# Fitting a nanobody to a mixed aromatic and charged site on LppJ

How does a binder cover aromatic rings without stranding the charges beside them? This site on LppJ, a lipoprotein from Mycobacterium, mixes tyrosine and tryptophan with acidic and basic side chains. Burying rings is generally favorable, but a charged group taken out of water needs a new partner.

The target sequence is: MFPHRHDSGHSANPLSDEQAEAQVVDAAKQISQLVSLPDVYGGFAFQSCNDQGVPPYRGAVEMSFRLPLDDRKGYPAEVDPDAFFDQIAATMVAHGWADGPPPGLHPNGRVINSNGVMAIMSWGPSPGWSRIQLYGECRNLTDHRGDGKTSWKKITDQLHKG

The starting nanobody (VHH) is: QVQLVESGGGLVQAGGSLRLSCAASGFTVSDHAMHWYRQAPGKEREWVAAISMGEGSTHYADSVKGRFTISRDNAKNTVYLQMNSLKPEDTAVYYCNVYDFDGSGGFVEYWGQGTQVTVSS

Folding the sequences together gives this model.
């Protein structure tokens, strides 16, 4: 039996469940710490990299946070989120991230990437909330259809350690 | 299962005080940022105050800074808004709000039903 059959464009060695999770969770922690996001919430899930819901999977993190609450006006009409996203991007680029999406990808939002993680910053689902969606590499080969790990789990506490 | 119930509203004369309560169930208030919003008739809902998760730093809209104080009692799982030096412009329905993980599909906001504050001149 061959060690790996061809995957759908992701040929590196498989990531374990723990490695695929850490890939995106550690990136989210880095963003939260370096940018000092106030009251950031986080969730993690595995996502299938295909429309059929089967392997391979990637780790996914969603971070949600309020726009900064400072001496200015508070939330939401008084803060330009696009300017804040540019500030986040500049901070992370100064710490080794690359600006923009990986080659060949054009997601909507302000995008940065590092070490196989793409981070997309955009307006959140509620007024005055913003989000950062992090996606890892499609290198997890565990079948998650029956183990509950494609359902979001809270990682908020991990984002506030420091 | 997350539930927020506001109380303590009423009619008060300008310069008076009220204390609003937001009793929470289904989560621990100190693990979340908690907010007060208000909505006056014919106006959009506006943010009033927040208390951060963990150590509980407080933040206020400019229009209420120095007059309103947000606090929480973790033993009662309740957040308060102490409103002093009330003005007619403070007349609104006051809502407490939490943002949380809904367990099935991500993050959702929860709102209480609101409590009416009316400040007469």

Everything said here about structures and binding comes from computation, not measurement. Residues are numbered sequentially along each chain, without an antibody numbering scheme. Every mutation is in the binder, and each mutant is built from and compared with the baseline, the best design so far.

## 1. Positions 35 and 100

What happens with H to Q at position 35 in CDR1 and D to E at position 100 in CDR3?

Prediction: The mutant ranks about the same, so the baseline stays. E100 preserves the salt bridge to target K154. Q35 gains a hydrogen bond to target R66 while binder Y37 loses its own, possibly an even trade.

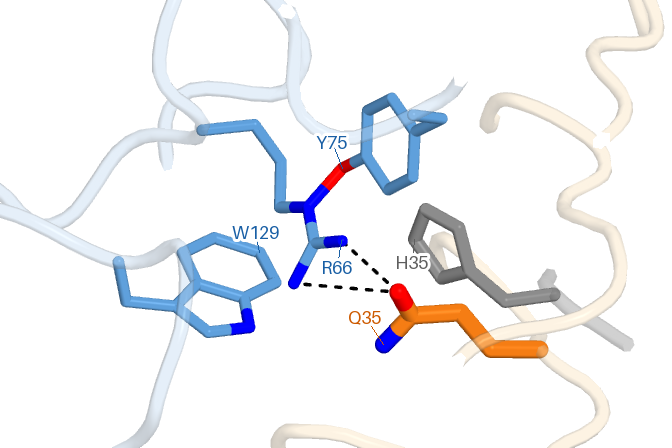
H to Q at position 35 near target R66, Y75 and W129, with the old side chain gray, the new one orange and target residues blue. Here and below, any dashes link polar atoms that lie close in one sampled model; a bond that most other predictions lack is treated as absent in the text.

## 2. Positions 99, 101 and 103

How does CDR3 take Y to R at position 99, F to Y at position 101 and G to I at position 103?

Prediction: Predicted affinity falls, and the mutations are dropped. In the baseline, Y99 lies against target Y41, S64 and W129, and F101 against target G43, W152 and K154. The mutant cannot be placed reliably, and no single mutation can be blamed.

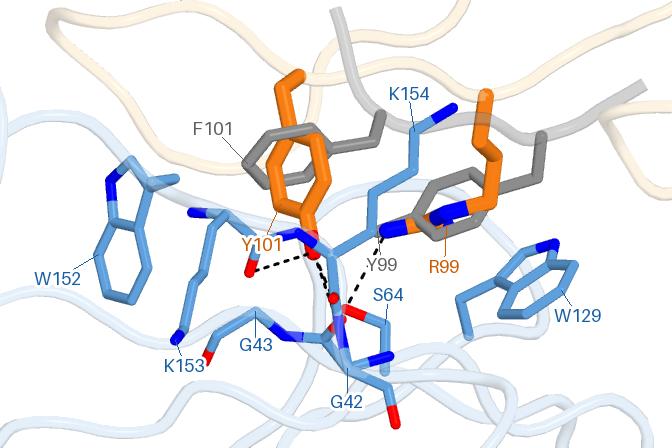
Y to R at position 99 and F to Y at position 101, with target residues including S64, W129, W152 and K154.

## 3. Position 99

What about Y to V at position 99 alone?

Prediction: This mutant ranks lower and is set aside. Its binding geometry is uncertain, but valine plausibly lacks the reach to span target Y41 and W129, and it cannot replace tyrosine's hydrogen bond to target S64.

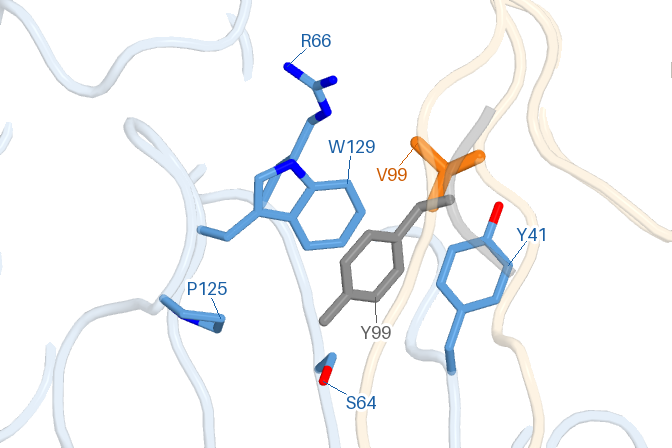
Y to V at position 99, with target Y41, S64, R66, P125 and W129.

## 4. Position 105

Does G to S at position 105 in CDR3 matter?

Prediction: Predicted affinity rises sharply, making this the new baseline. Glycine grazes target W152, whereas serine has no stable target contact. Binder Y99 trades its hydrogen bond with target S64 for one with W129, and binder F101 gains packing against target Y41. Serine may restrict the loop to a favorable shape, though its own contacts do not explain the gain.

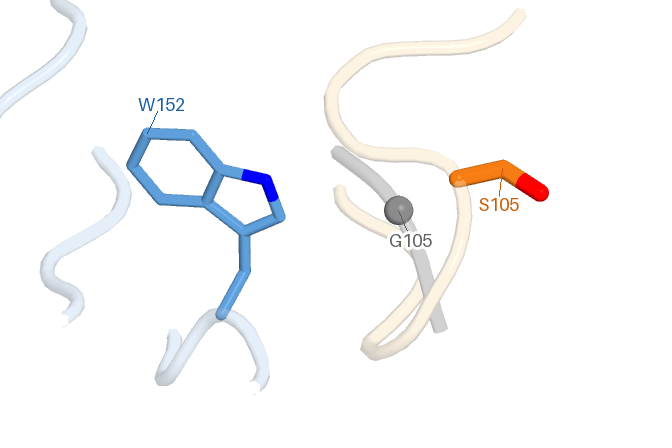
G to S at position 105, with target W152.

## 5. Positions 101 and 106

What follows from F to L at position 101 with G to T at position 106?

Prediction: The pair comes out far behind in the prediction and is discarded. Baseline F101 covers target Y41, G42, G43, E62 and W152, while G106 skims W152. With no dependable model of the mutant complex, lost ring packing and a distorted loop both remain possible.

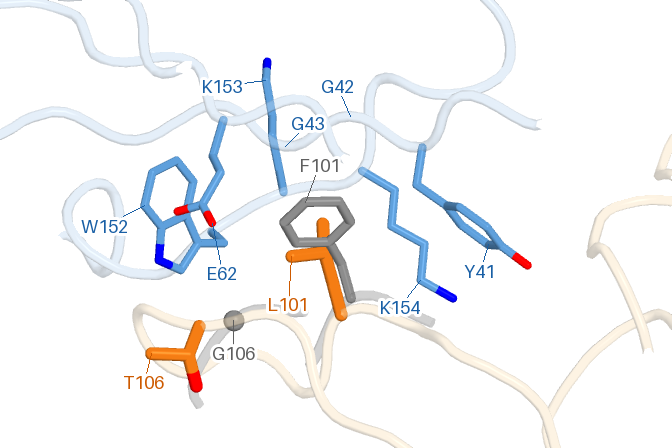
F to L at position 101 and G to T at position 106, with target residues including Y41, G42, G43 and W152.

## 6. Position 101

How does F to H at position 101 fare?

Prediction: It is predicted to impair binding severely, so F101 stays. The mutant's placement is unresolved. Target G42 and G43 have no side chains to cover their strand, which probably suits a broad nonpolar ring better than the smaller, polar histidine.

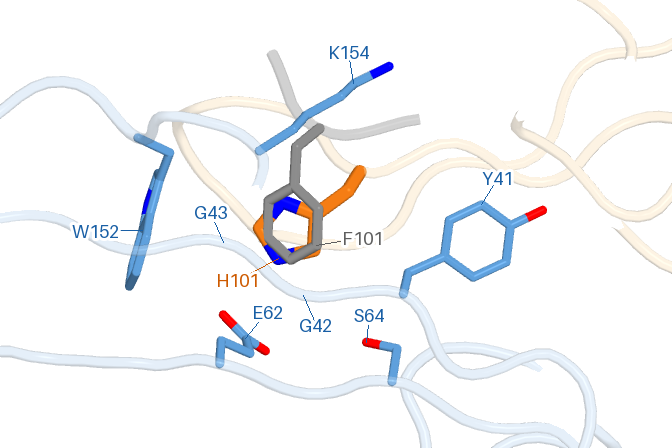
F to H at position 101, with target residues including G42, G43, E62 and W152.

## 7. Positions 32 and 103

What do H to N at position 32 in CDR1 and G to S at position 103 in CDR3 do?

Prediction: The mutant ranks higher and becomes the baseline. N32 keeps the packing against target Y41 and adds a hydrogen bond to target K154, a natural partner for an amide oxygen. S103 retains glycine's backbone hydrogen bond with target W152. The added bond may help, but neither mutation is tested alone.

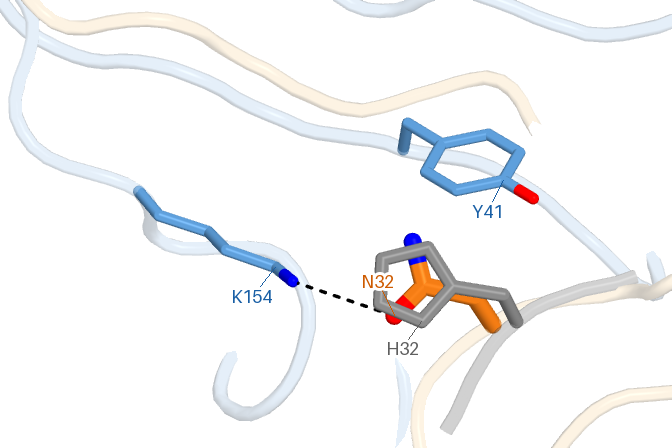
H to N at position 32, with target Y41 and K154.

## 8. Positions 59, 99 and 107

Where do H to K at position 59, Y to T at position 99 and F to Y at position 107 lead?

Prediction: Predicted affinity falls steeply, and the baseline holds. In CDR2, K59 loses histidine's hydrogen bond to target D71. In CDR3, T99 still touches target Y41 and W129 but no longer hydrogen-bonds to the latter. Y107 leaves target S64, P125 and W129 for G42 and T156. Any of these shifts could contribute.

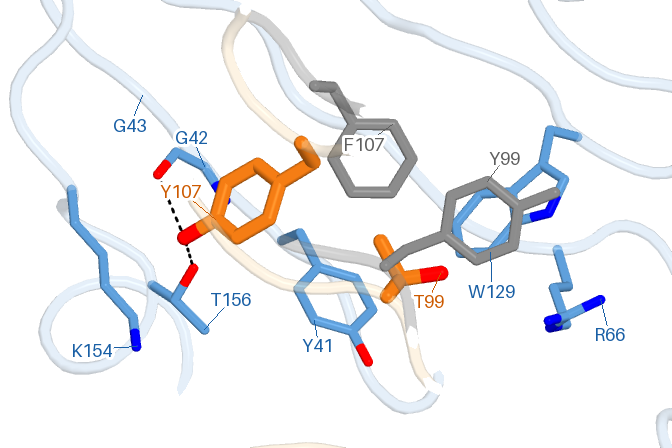
Y to T at position 99 and F to Y at position 107, with target residues including Y41, G42, W129 and T156.

## 9. Positions 32, 35 and 102

What results from N to D at position 32, H to Y at position 35 and D to M at position 102?

Prediction: The mutant ranks far lower and is dropped. D32 stays against target Y41 but, despite its negative charge, loses the hydrogen bond to target K154. Y35 rests against target R66, and M102, like the aspartate before it, only brushes target W152. These contacts do not clearly explain so large a loss.

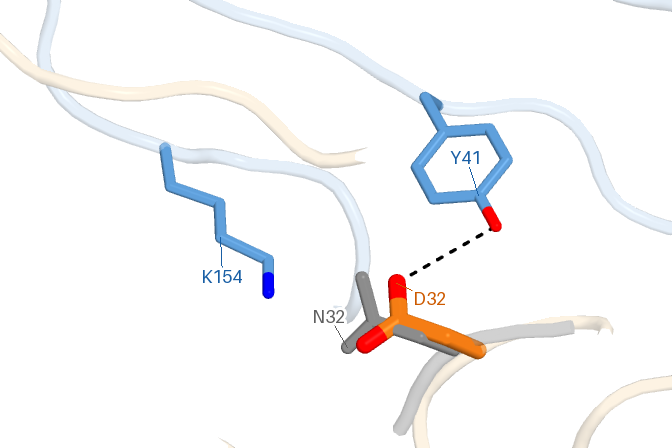
N to D at position 32, with target Y41 and K154.

## 10. Position 52

How does CDR2 respond to S to Y at position 52?

Prediction: Modelled affinity falls a long way, so S52 remains. Serine hydrogen-bonds to target D39. Tyrosine carries its hydroxyl much farther out and may not fit, although there is no trustworthy mutant structure to confirm this.

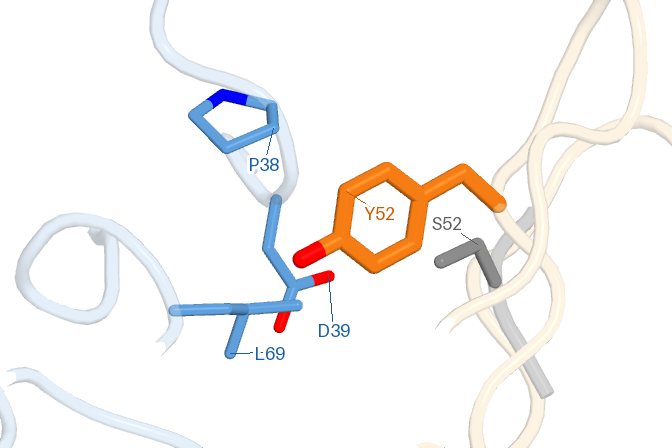
S to Y at position 52, with target P38, D39 and L69.

## 11. Positions 32 and 52

What about N to Q at position 32 with S to T at position 52?

Prediction: Together they are predicted to impair binding greatly, and neither is kept. Q32 makes only glancing contact with target Y41 and K154, and T52 touches target D39 without serine's hydrogen bond. Each keeps its polar group and adds a carbon, suggesting that exact geometry matters at one or both positions.

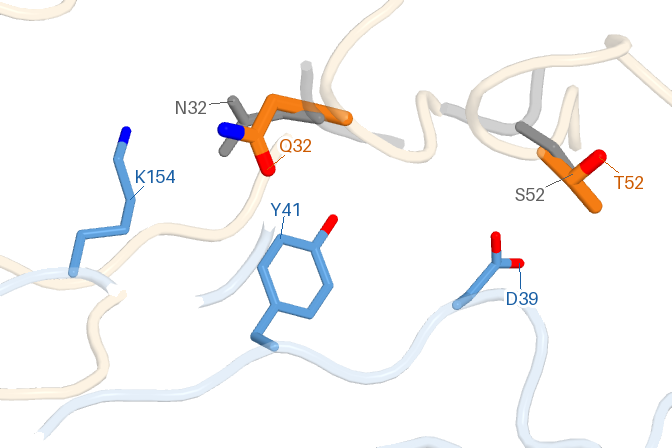
N to Q at position 32 and S to T at position 52, with target D39, Y41 and K154.

## 12. Position 104

What does S to L at position 104 in CDR3 change?

Prediction: The ranking is essentially level, and the baseline stays. Serine has no lasting target contact and leucine merely grazes target S151 and W152, so probably little of the added nonpolar surface is buried.

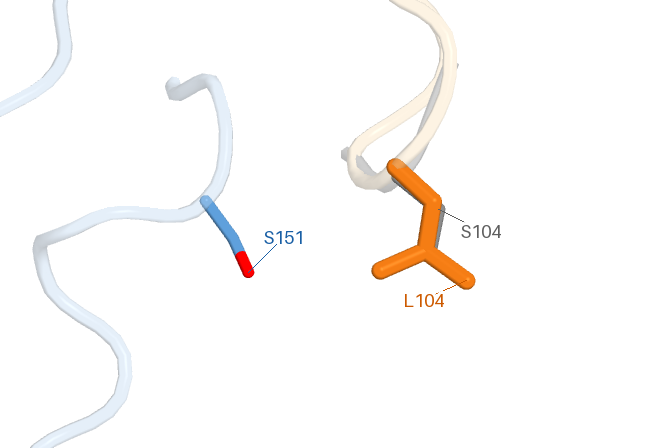
S to L at position 104, with target S151.

## 13. Position 53

How does M to L at position 53 in CDR2 compare?

Prediction: Leucine comes out behind in the prediction and is not adopted. It keeps the backbone hydrogen bond to target D39 and packing against target D39, Y41 and H160, but loses T156. Methionine's longer, unbranched chain may fill this patch better.

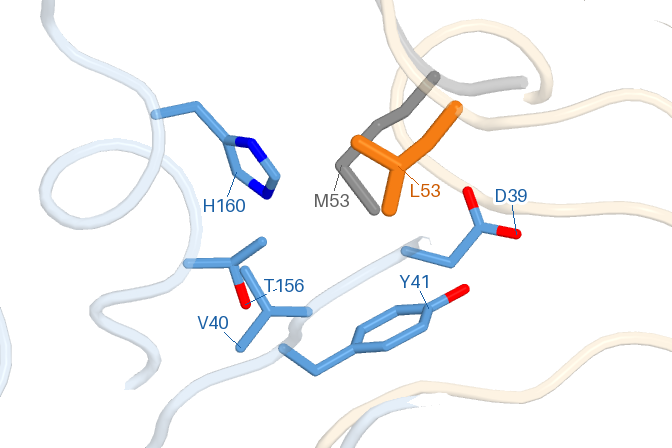
M to L at position 53, with target D39, V40, Y41, T156 and H160.

## 14. Position 103

Does S to H at position 103 make a difference?

Prediction: Predicted affinity is about unchanged, and S103 stays. The hydrogen bond with target W152 joins the two backbones, which probably explains why it survives. Binder N32 loses its bond to target K154 at no evident cost, a reason not to overrate that contact.

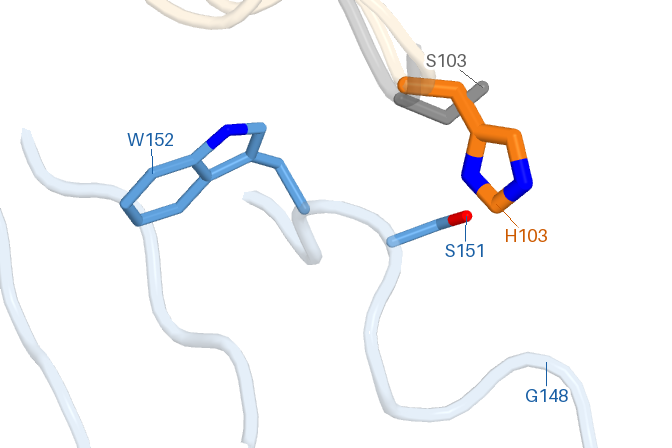
S to H at position 103, with target G148, S151 and W152.

## 15. Position 106

What is the effect of G to A at position 106 in CDR3?

Prediction: The mutant ranks far lower, so glycine is retained. Alanine adds packing against target E62 and W152, but binder N32 loses its packing with target Y41, as does binder D100 with target K154. Even a methyl group may displace the loop or disfavor a backbone shape open to glycine.

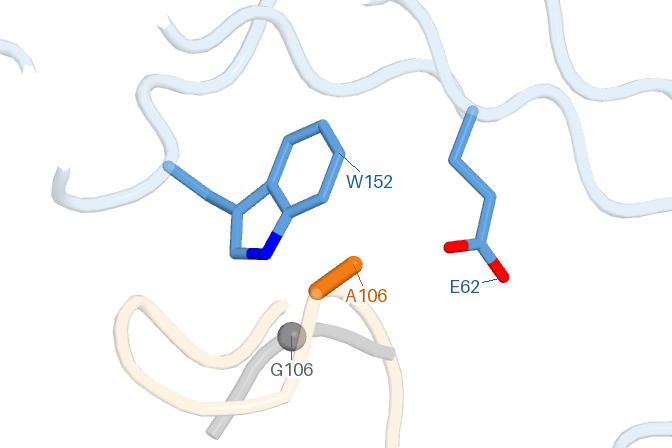
G to A at position 106, with target E62 and W152.

## 16. Position 105

What happens with S to A at position 105?

Prediction: The two roughly tie, and serine stays. Neither residue holds a contact with the target. The hydroxyl thus seems dispensable, consistent with the earlier gain coming from replacing a flexible glycine.

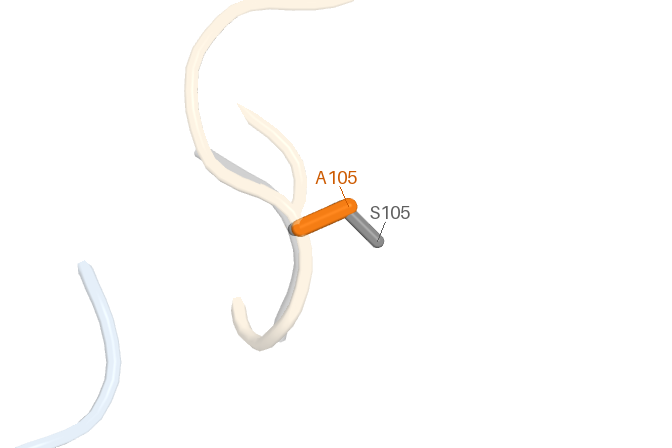
S to A at position 105, with no target residue near enough to draw.

## 17. Positions 30, 31 and 107

How do S to R at position 30, D to S at position 31 and F to L at position 107 fare?

Prediction: They are predicted to improve binding and enter the baseline together. In CDR1, R30 just reaches target G162, while S31 gains a hydrogen bond to target D157, which aspartate may have repelled. L107 keeps phenylalanine's packing against target Y41, P125 and W129 but leaves S64. Binder H35 also gains a hydrogen bond to target R66. The individual contributions cannot be separated.

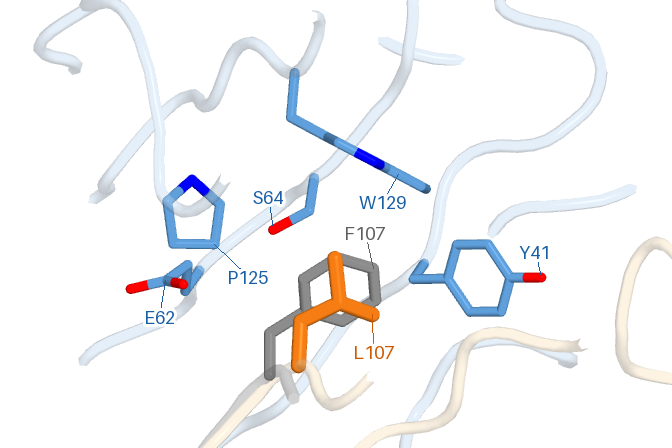
F to L at position 107, with target Y41, E62, S64, P125 and W129.

## 18. Positions 101 and 103

What comes of F to Y at position 101 with S to I at position 103?

Prediction: Predicted affinity falls heavily, and the baseline stands. Of phenylalanine's broad footprint, Y101 retains only target Y41. I103 lies against target W152 but loses the backbone hydrogen bond. The added hydroxyl, the branched isoleucine or both may unseat the loop.

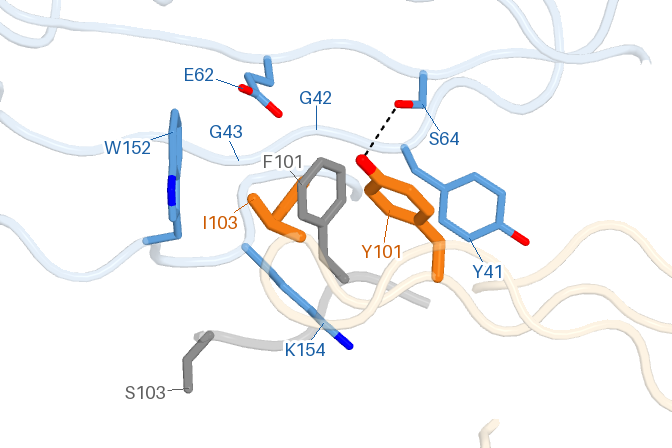
F to Y at position 101 and S to I at position 103, with target residues including Y41, G43, E62 and W152.

## What this target wants from a binder

The best design is mutant 17, which ranks far above the start. It carries R30, S31, N32, S103, S105 and L107, and its interface is modelled with confidence.

Its sequence is: QVQLVESGGGLVQAGGSLRLSCAASGFTVRSNAMHWYRQAPGKEREWVAAISMGEGSTHYADSVKGRFTISRDNAKNTVYLQMNSLKPEDTAVYYCNVYDFDSSSGLVEYWGQGTQVTVSS

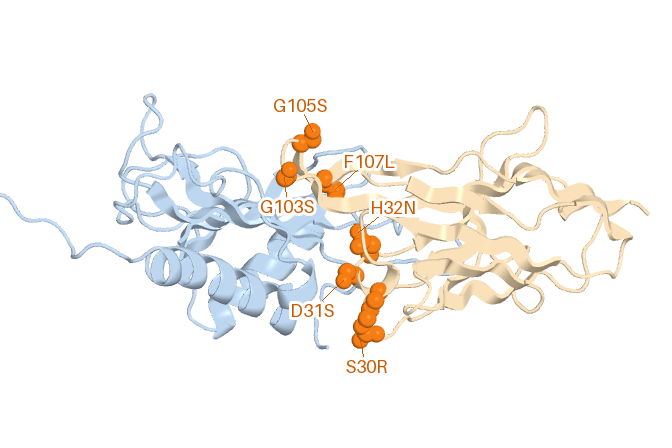
The final complex, with the target pale blue, the binder pale orange and side chains that differ from the start as orange spheres.

The predictions favor a nonpolar cluster around target Y41. Binder F101 covers the strand at target G42 and G43, binder Y99 packs against and hydrogen-bonds to target W129, and binder M53 reaches target T156 and H160. Either leucine or phenylalanine at binder position 107 can cover target P125 and W129.

Around this cluster, they favor compact polar partners for the charges: binder S52 for target D39, S31 for target D157, H35 for target R66, and an acid at position 100 for target K154. The binder's backbone adds hydrogen bonds from positions 33 and 99 to target Y41, from 53 to target D39, and from 103 to target W152.

In CDR3, the predictions favor serine or alanine at position 105 and glycine at 106. They disfavor enlarging binder S52 or G106, shortening M53 or Y99, and replacing F101, since every mutant with such a change ranks lower.